# Shaping a minibinder for a DUF3783 protein

The target is a DUF3783 domain-containing protein from Fournierella sp., and the sequence used here may be just one domain of it. The binding site spans a short strand, the loop after it and neighbouring helices that mix exposed leucines with acidic side chains.

Target sequence: MKARIHPAAPIALVWNFTPETSGWPALAAACKEAGLELRQVGSAEAGVNVGRLCGIPGSSDAALLLHLEPDAYPPALILYGLAEPALDRLLAALRGSGVRLPLKAVVTPTNQKWPLCELLAELTAERQALENPGS

Starting binder, 72 residues long: MSEEEILRNLAKLAERLIKKYPEVREYVEKGDKEKLRKFLYYSDSPLGDIFPESYLDEFVEITIEEYKKMYQ

Modelled complex:
């Protein structure tokens, strides 16, 4: 049972980043300090709406049927439920640790309605637009 | 990366966010720079990773200008 779909609990979803990934202890420690439940998401979650994954009440039950390999997108961290001071401390801790999470987002009223794969694709497109010279 | 390139890339990102996020359009329309600033800082990973966080205030102004070009 996925006990982490309860409403109101702060949660971090992490894509393409596992306990074997360099930097996992730093991420886990930062999340623990911030009061975040840290949850790995993968192919089984890719078609599920972000709000549902975060346990937001009223989130859609609709899910896309798809299989998505972890390396389809860079490592991503998706944050729900932190107050700004805790969010600031988390982001500062991650920057100071050197952990590599190229995609980061907070859950918003708009993106919570997207399937996870759509949010990952959007974050990837945003980063590519900034990183590709001459694009 | 030169300052001109940073600002140009922030304008491209702003245009994308304006199109994808009704929240951004709302904050610009209502003149709520504080909520816009928070959205730009927290909802997008590039500041502090690709660009210095010191560009956040400029990113806010760029987003307002891009909105005007698109809708006014």
């Amino acid at each position: 049972m996925k006990a982490r779909i309860h409403p109101a609990a702060p949660i971090a979803l992490v894509w393409n980043f596992t306990p074997e990934t360099s930097g996992w202890p730093a991420l886990a420690a930062a999340c623990k300090e911030a009061g975040l439940e840290l949850r790995q998401v993968g192919s089984a979650e890719a078609g599920v709406n972000v709000g549902r994954l975060c346990g937001i009440p009223g989130s859609s039950d609709a899910a896309l049927l798809l299989h998505l390999e972890p390396d389809a997108y860079p490592p991503a961290l998706i944050l729900y439920g932190l107050a700004e001071p805790a969010l600031d401390r988390l982001l500062a801790a991650l920057r100071g640790s050197g952990v590599r999470l190229p995609l980061k987002a907070v859950v918003t009223p708009t993106n919570q309605k997207w399937p996870l794969c759509e949010l990952l694709a959007e974050l990837t497109a945003e980063r590519q637009a900034l990183e590709n010279p001459g694009s | 990366m030169s300052e001109e390139e940073i600002l140009r890339n922030l304008a491209k990102l702003a245009e994308r966010l304006i199109k994808k996020y009704p929240e951004v359009r709302e904050y610009v329309e209502k003149g709520d720079k504080e909520k816009l600033r928070k959205f730009l800082y927290y909802s997008d990973s590039p500041l502090g990773d690709i660009f210095p966080e010191s560009y956040l205030d400029e990113f806010v102004e760029i987003t307002i200008e891009e909105y005007k070009k698109m809708y006014q």

All structures and binding effects described here are model predictions, not experimental findings. Each candidate is compared with the parent sequence, meaning the best design so far. Substitutions are always in the binder, and residues numbered above 72 belong to the target.

## Around the target's Trp114

Q: A candidate changes Lys12 to Arg, Tyr21 to Ala, Leu47 to Ile and Phe51 to His. Tyr21 nestles against target Thr110, Asn111 and Trp114, Phe51 meets Leu130, and the others make glancing contact. Does this help or hurt?

A: It hurts predicted binding. Arg12 gains hydrogen bonds to the target backbone, but positions 21 and 51 lose contact. Giving up their aromatic packing may outweigh the gain.

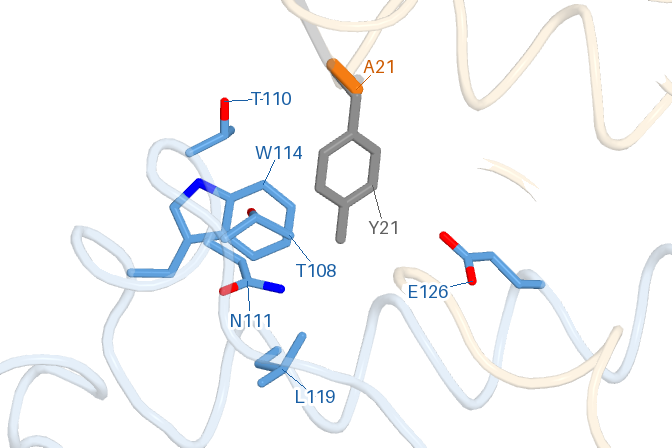
Tyr21 to Ala, with the old side chain grey, the new one orange, and target residues including Thr110, Asn111 and Trp114 blue. Throughout, dashed lines are the polar contacts of just the one model drawn; the text goes by what most predictions agree on, which may be fewer bonds.

Q: Lys20 lies against target Trp114 and Glu122 and pairs with Glu118, while Pro46 rests on Leu130. Does changing Lys20 to His and Pro46 to Lys favour binding or disfavour it?

A: Favours it, in the model, and both substitutions enter the parent sequence. His20 keeps the packing and trades the salt bridge for a hydrogen bond to Glu122, while Lys46 only brushes Arg95. Either could be responsible.

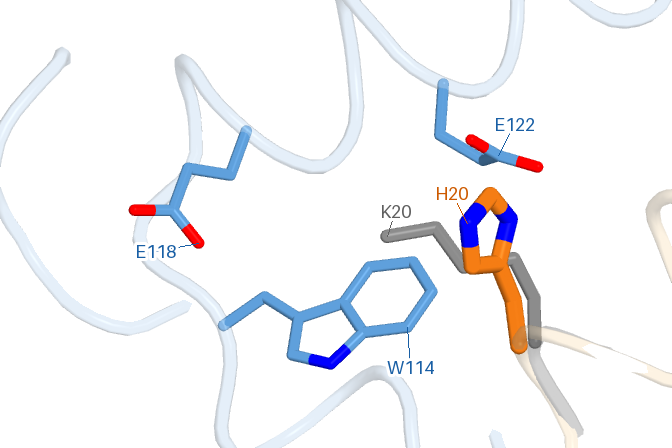
Lys20 to His beside target Trp114, Glu118 and Glu122.

## Along the target's helices and strand

Q: Tyr42 covers target Glu84, Leu87 and Asp88, hydrogen bonding to the last. True or false: changing Tyr42 to Asn alters binding very little.

A: False; predicted binding deteriorates sharply, and the binder cannot be placed reliably. This parent sequence seems to depend on the ring's reach and broad surface.

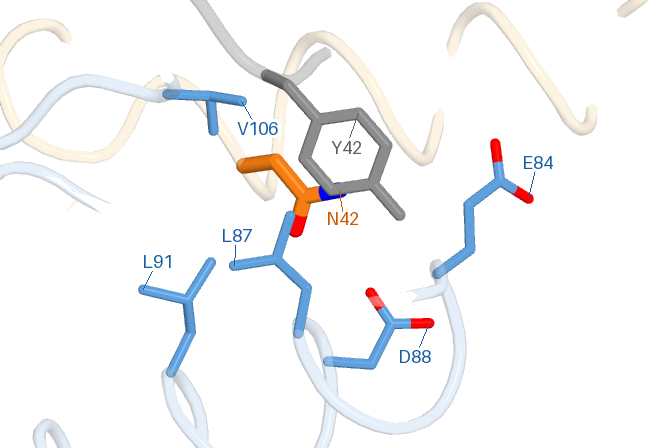
Tyr42 to Asn near target Glu84, Leu87 and Asp88.

Q: Leu17 grazes target Glu126, and Pro22 sits against Thr110. Is binding worse or better with Leu17 to Ala and Pro22 to Phe?

A: Far worse, the model predicts, with no dependable bound arrangement. Alanine might weaken the binder's own core, or phenylalanine might crowd the target loop.

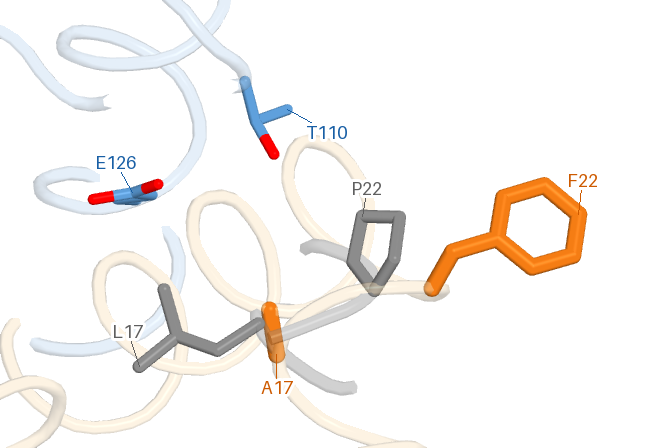
Pro22 to Phe and Leu17 to Ala, overlaid on the parent's pose near target Thr110 and Glu126.

Q: Leu13 contacts target Glu126 and Leu130, Leu47 tucks against Leu91, Lys104 and Ala105, and Lys12 and Phe51 are peripheral. Could Lys12 to Phe, Leu13 to Met, Leu47 to Tyr and Phe51 to Asp cost the binder some grip?

A: Yes, the predicted grip loosens greatly, leaving no trustworthy complex. Tyrosine may be too bulky for the leucine's niche, though any of the four could contribute.

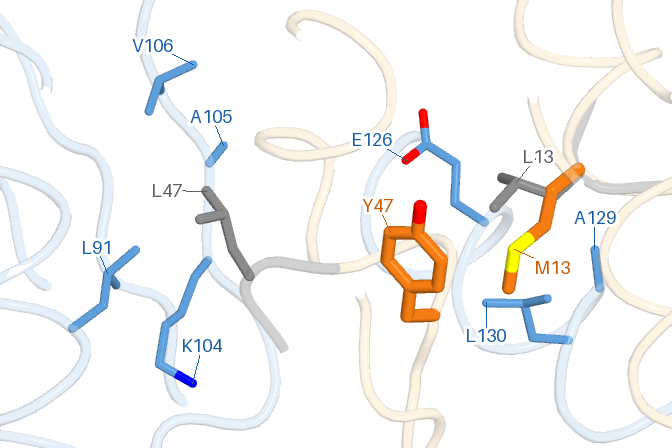
Leu47 to Tyr and Leu13 to Met, overlaid on the parent's pose near target Leu91, Lys104 and Leu130.

Q: Arg16 forms a salt bridge with target Glu122, Tyr21 leans on Thr110 and Trp114, Leu47 lies against the strand, and Gly48 skims Lys104. Does combining Arg16 to Glu, Tyr21 to Asp, Leu47 to Gln and Gly48 to Pro help or hurt?

A: It hurts badly in the prediction, and no clear binding mode emerges. New negative charges facing an acidic surface, together with lost packing, are plausible causes.

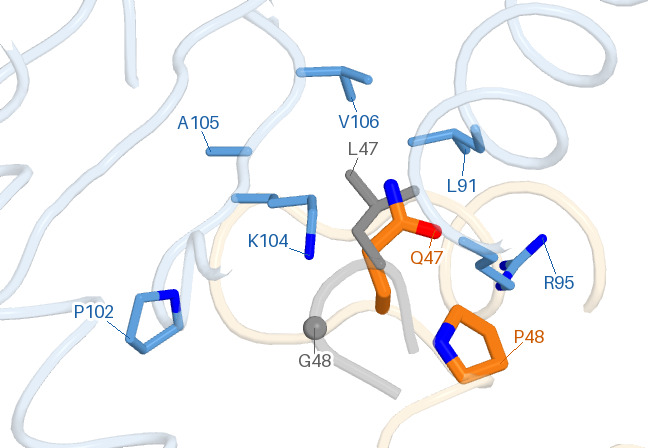
Leu47 to Gln and Gly48 to Pro, overlaid on the parent's pose near target Leu91, Pro102 and Lys104.

Q: Phe39 and Ser45 only just reach target Thr108 and Leu130, respectively. Does changing Phe39 to Leu and Ser45 to Thr favour binding or disfavour it?

A: Strongly disfavours it, by the model's account. Neither new residue holds a steady contact, but such small contact losses do not explain so large a drop.

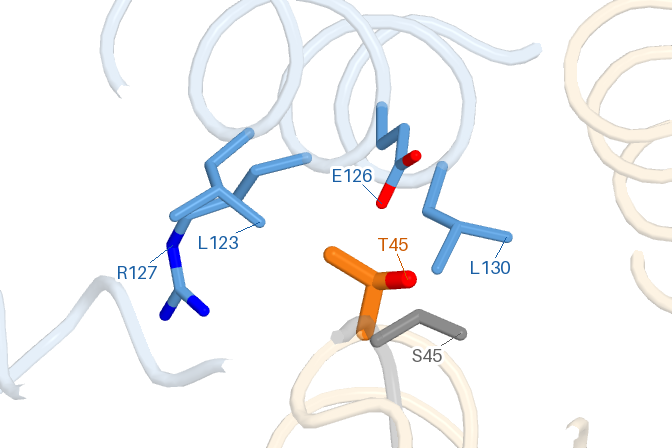
Ser45 to Thr near target Leu123, Glu126, Arg127 and Leu130.

Q: Leu47 fits against target Leu91, Lys104 and Ala105, with a backbone hydrogen bond to Lys104. True or false: Leu47 to Gln alone changes binding very little.

A: False; modelled binding deteriorates. Gln47 makes only faint contact with Leu91 and Lys104, and binder Asp49 loses its salt bridge to Arg95. A polar amide probably suits this greasy patch less well than leucine.

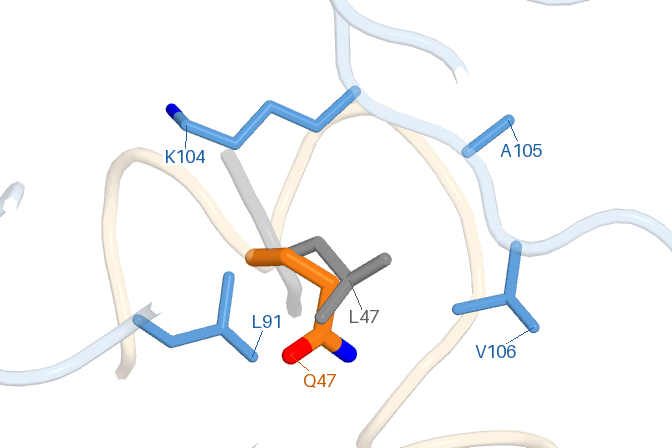
Leu47 to Gln beside target Leu91, Lys104, Ala105 and Val106.

## The edge near the target's Leu130

Q: Asn9 hydrogen bonds to the backbone of target Leu130, Lys12 grazes Ala129, Asp44 contacts Ala105 and Leu123 close to Glu126, and Asp49 pairs with Arg95. Is binding worse or better with Asn9 to Leu, Lys12 to Leu, Asp44 to Lys and Asp49 to Tyr?

A: Much worse, as computed, and the binder's placement becomes uncertain. Losing a hydrogen bond and a salt bridge may outweigh any relief of the repulsion between Asp44 and Glu126.

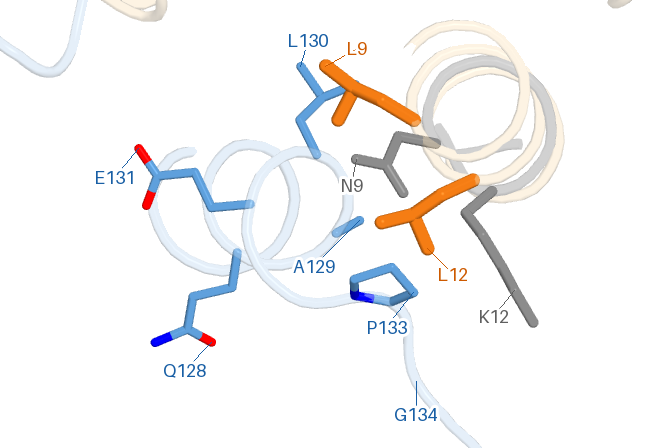
Asn9 to Leu and Lys12 to Leu, overlaid on the parent's pose near target Ala129, Leu130 and Pro133.

Q: Asn9, Ile50 and, marginally, Leu10 meet target Leu130. Ile50 also contacts Arg127, and Asp49 pairs with Arg95. Could Asn9 to Thr, Leu10 to Met, Asp49 to Asn and Ile50 to Gln cost some grip?

A: Yes, the modelled grip loosens considerably. Thr9 and Gln50 still touch Leu130, and Asn49 stays beside Arg95. However, the backbone hydrogen bond, the salt bridge and the packing against Arg127 disappear, losses that may add up.

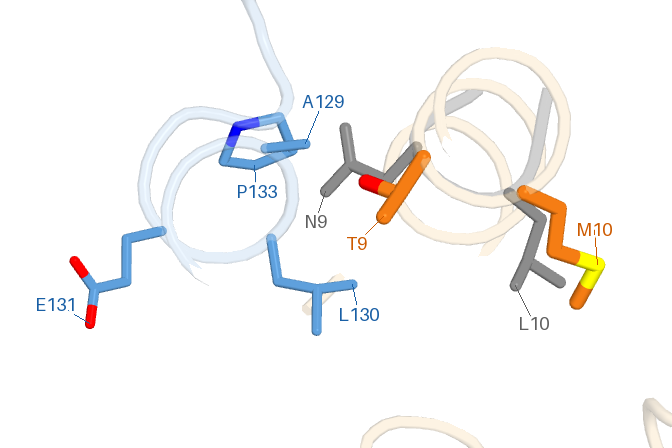
Asn9 to Thr and Leu10 to Met near target Ala129, Leu130 and Glu131.

Q: Asn9 both touches target Leu130 and hydrogen bonds to its backbone. Does Asn9 to Gln, on its own, help or hurt?

A: It hurts, according to the prediction. Gln9 lies against Ala129 and Leu130 without making that bond, perhaps because its extra methylene carries the amide out of position.

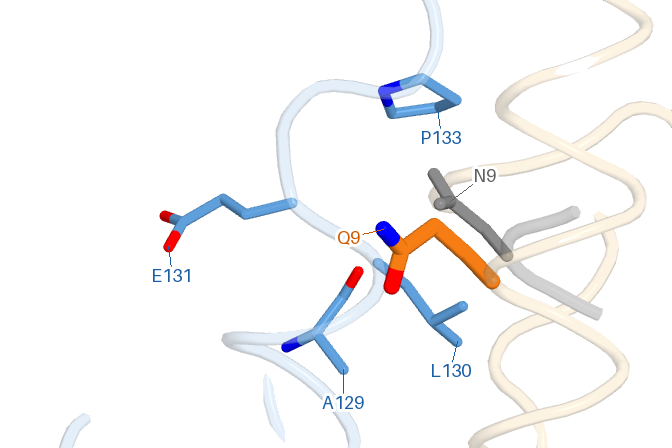
Asn9 to Gln beside target Ala129, Leu130 and Pro133.

## The target's Thr110 loop and central face

Q: Pro22, at the start of the binder's second helix, rests on target Thr110. Does Pro22 to Ser favour binding or disfavour it?

A: Favours it, the model predicts, and Ser22 joins the parent sequence. It hydrogen bonds to Thr110 through both backbone and side chain, while binder Glu23 regains a bond to Thr108. The likely advantage is that serine offers a backbone NH and a hydroxyl, both of which proline lacks.

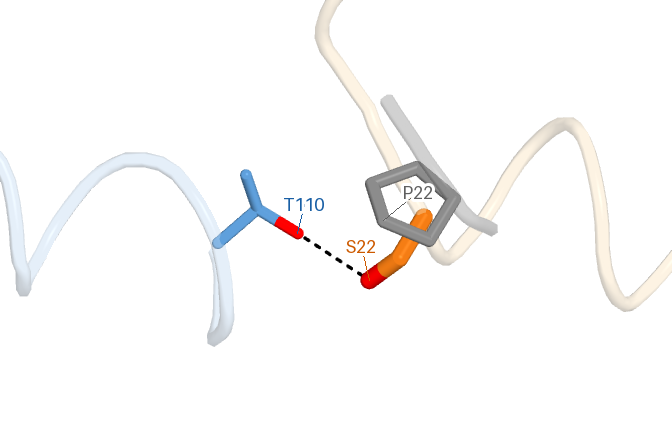
Pro22 to Ser beside target Thr110.

Q: Tyr42 contacts target Glu84, Leu87 and Asp88, Gly48 brushes Arg127, and Ser43 and Ser54 have no lasting target partners. True or false: Tyr42 to Asn, Ser43 to Arg, Gly48 to Phe and Ser54 to Glu together change binding very little.

A: False; predicted binding improves, and all four are carried forward. The binder shifts position, with Arg43 forming a salt bridge to Glu126 and Phe48 covering Glu126, Arg127 and Leu130. Asn42 touches Glu84, Lys46 now pairs with Asp88, and Glu54 stays clear of the target. These new contacts may explain why Asn42, so costly alone, is tolerated here.

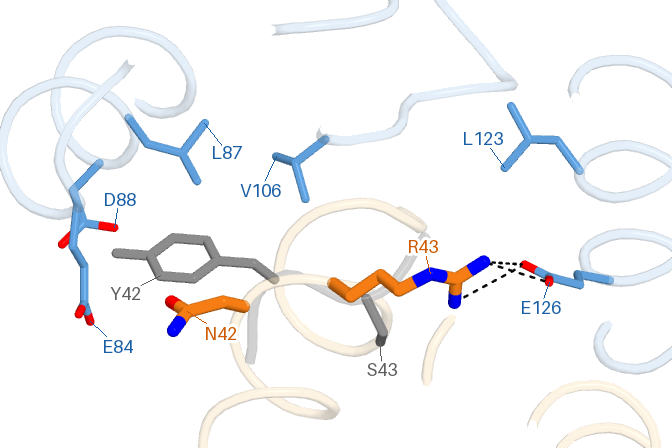
Tyr42 to Asn and Ser43 to Arg near target Glu84, Asp88, Val106 and Glu126.

Q: Ile18 has no stable target contact, whereas Ile50 lies across Arg127, Leu130 and Glu131. Is binding worse or better with Ile18 to Val and Ile50 to Asp?

A: Better, as modelled, and this becomes the parent sequence. Val18 remains off the interface, and Asp50 gives up the packing and sits near the similarly charged Glu131. Binder Asp49 switches its salt bridge from Arg127 to Lys104, which may help, but the contacts do not clearly explain the gain.

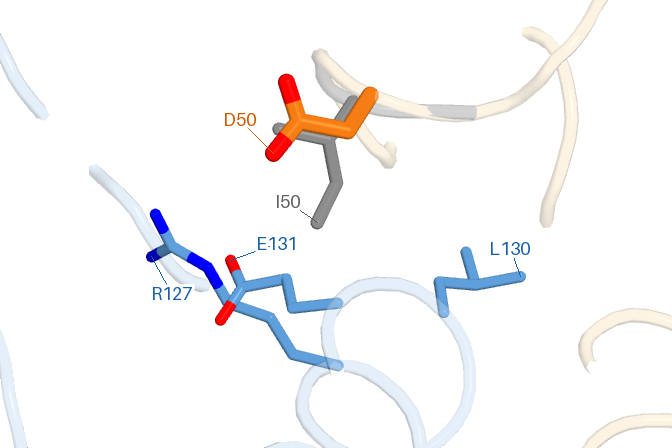
Ile50 to Asp near target Arg127, Leu130 and Glu131.

Q: In this parent sequence, Asn9 hydrogen bonds to the backbone of target Leu130, and Glu23 bonds to Thr108 and Thr110. Could Asn9 to Leu and Glu23 to Val cost some grip?

A: Yes, the computed grip loosens drastically, with no reliable docking. Neither new side chain can hydrogen bond, so both ends of the interface probably suffer.

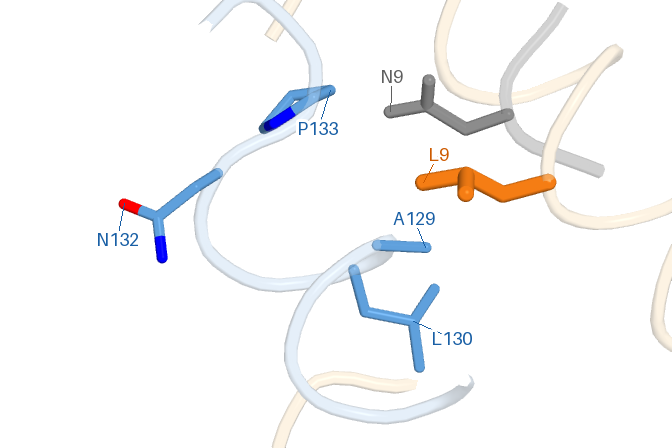
Asn9 to Leu near target Ala129, Leu130 and Asn132.

## Across the target's acidic patches

Q: Arg16 and Arg43 pair with target Glu122 and Glu126, while Tyr21 and Glu23 hydrogen bond to the Thr110 loop. Does combining Arg16 to His, Tyr21 to Phe, Glu23 to Arg and Arg43 to Met help or hurt?

A: It hurts severely in the model, which finds no convincing complex. Removing both arginines, the tyrosine hydroxyl and the glutamate's acceptors probably strips away too many polar links.

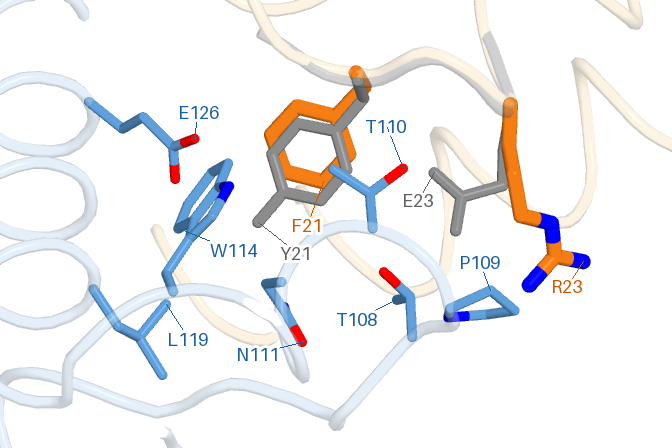
Tyr21 to Phe and Glu23 to Arg, overlaid on the parent's pose near target Thr108, Thr110, Asn111 and Trp114.

Q: Asn9 hydrogen bonds to target Leu130 and Asn42 to Glu84. Arg43 pairs with Glu126, and Leu47 sits against Leu91 and the strand. Do Asn9 to Arg, Asn42 to Glu, Arg43 to Tyr and Leu47 to Ile favour binding or disfavour it?

A: They heavily disfavour predicted binding. Arg9 keeps the hydrogen bond, but Glu42 faces the negative Glu84, Tyr43 meets Val106 and Thr108 with no salt bridge, and Ile47 misses Ala105. Poorer charge matching is a likely contributor.

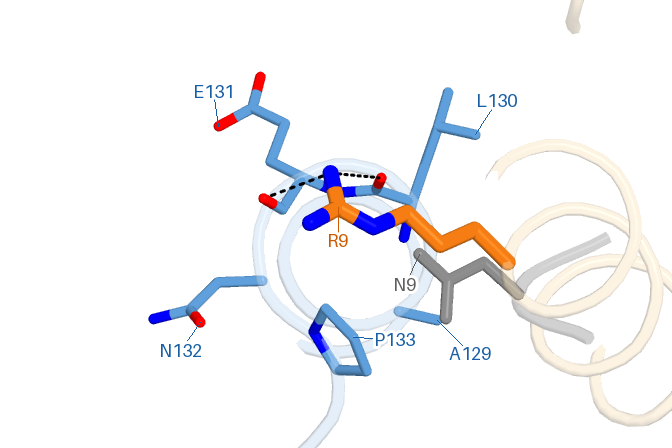
Asn9 to Arg near target Leu130, Asn132 and Pro133.

Q: Lys12 skims target Ala129, while Lys46 rests on Leu91 and forms salt bridges with Glu84 and Asp88. True or false: Lys12 to Leu with Lys46 to Asn changes binding very little.

A: False; binding is expected to deteriorate. Leu12 stays peripheral, while Asn46 keeps the Leu91 contact but replaces the salt bridges with a hydrogen bond to Asp88. The lost charge attraction probably matters.

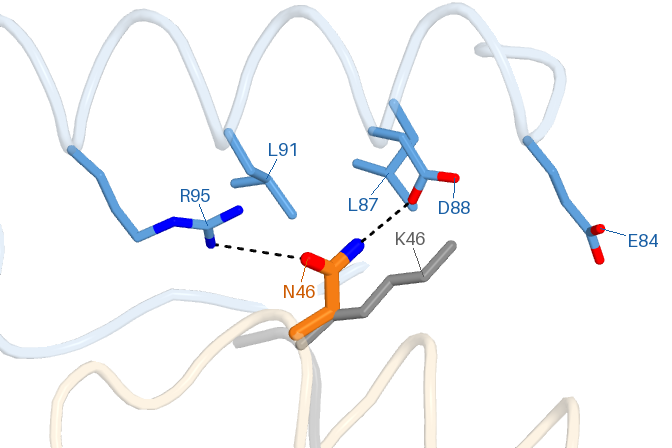
Lys46 to Asn near target Glu84, Asp88 and Leu91.

Q: Lys38 and Arg43 pair with target Glu84 and Glu126, Leu47 hugs the strand, and Phe51 grazes Leu130. Is binding worse or better with Lys38 to Glu, Arg43 to Phe, Leu47 to Gln and Phe51 to Tyr?

A: Far worse in the prediction, with no settled placement. Removing positive partners for the target's acids plausibly compounds the cost seen earlier for Gln47.

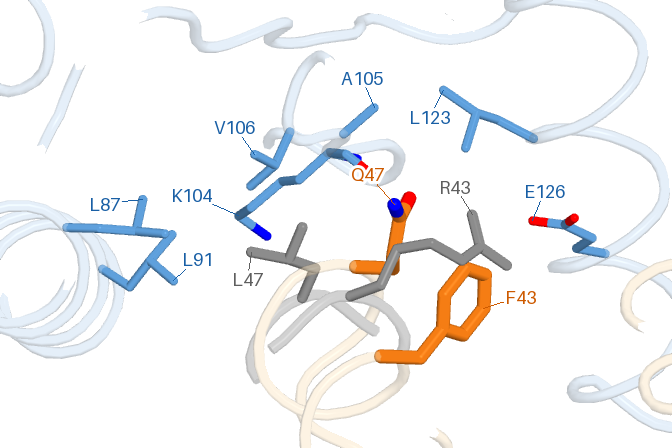
Leu47 to Gln and Arg43 to Phe near target Leu91, Lys104, Val106 and Glu126.

## The whole interface

The best design is the candidate that adds Ile18 to Val and Ile50 to Asp. It also carries Lys20 to His, Pro22 to Ser, Tyr42 to Asn, Ser43 to Arg, Pro46 to Lys, Gly48 to Phe and Ser54 to Glu. Its predicted binding is far better than the starting binder's, and its interface is modelled with confidence.

Final sequence: MSEEEILRNLAKLAERLVKHYSEVREYVEKGDKEKLRKFLYNRDSKLFDDFPEEYLDEFVEITIEEYKKMYQ

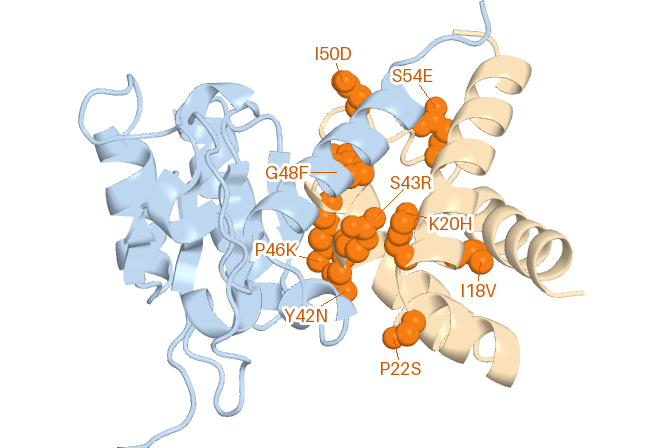
The final complex, with the target pale blue, the binder pale orange and side chains that differ from the start as orange spheres.

The predictions favour positive side chains opposite the target's acids: Arg16 at Glu122, Arg43 at Glu126, Lys38 at Glu84, and Lys46 at Glu84 and Asp88. They also favour hydrophobic packing, with Leu47 against target Leu91 and the strand, and Leu13 and Phe48 on Leu130.

At the edges, the preferred design places the rings of His20 and Tyr21 against target Trp114. It uses hydrogen bonding side chains at Ser22 and Glu23 for the Thr110 loop, and a short amide at Asn9 for the Leu130 backbone. Single substitutions support Asn9, Ser22 and Leu47 directly, while the other preferences are inferred from contacts and grouped changes.

The predictions argue against a polar amide at position 47, acids facing target Glu84 or Glu122, and swapping the edge hydrogen bonds for greasy side chains. They also discourage shrinking Tyr42 unless other contacts come with the change.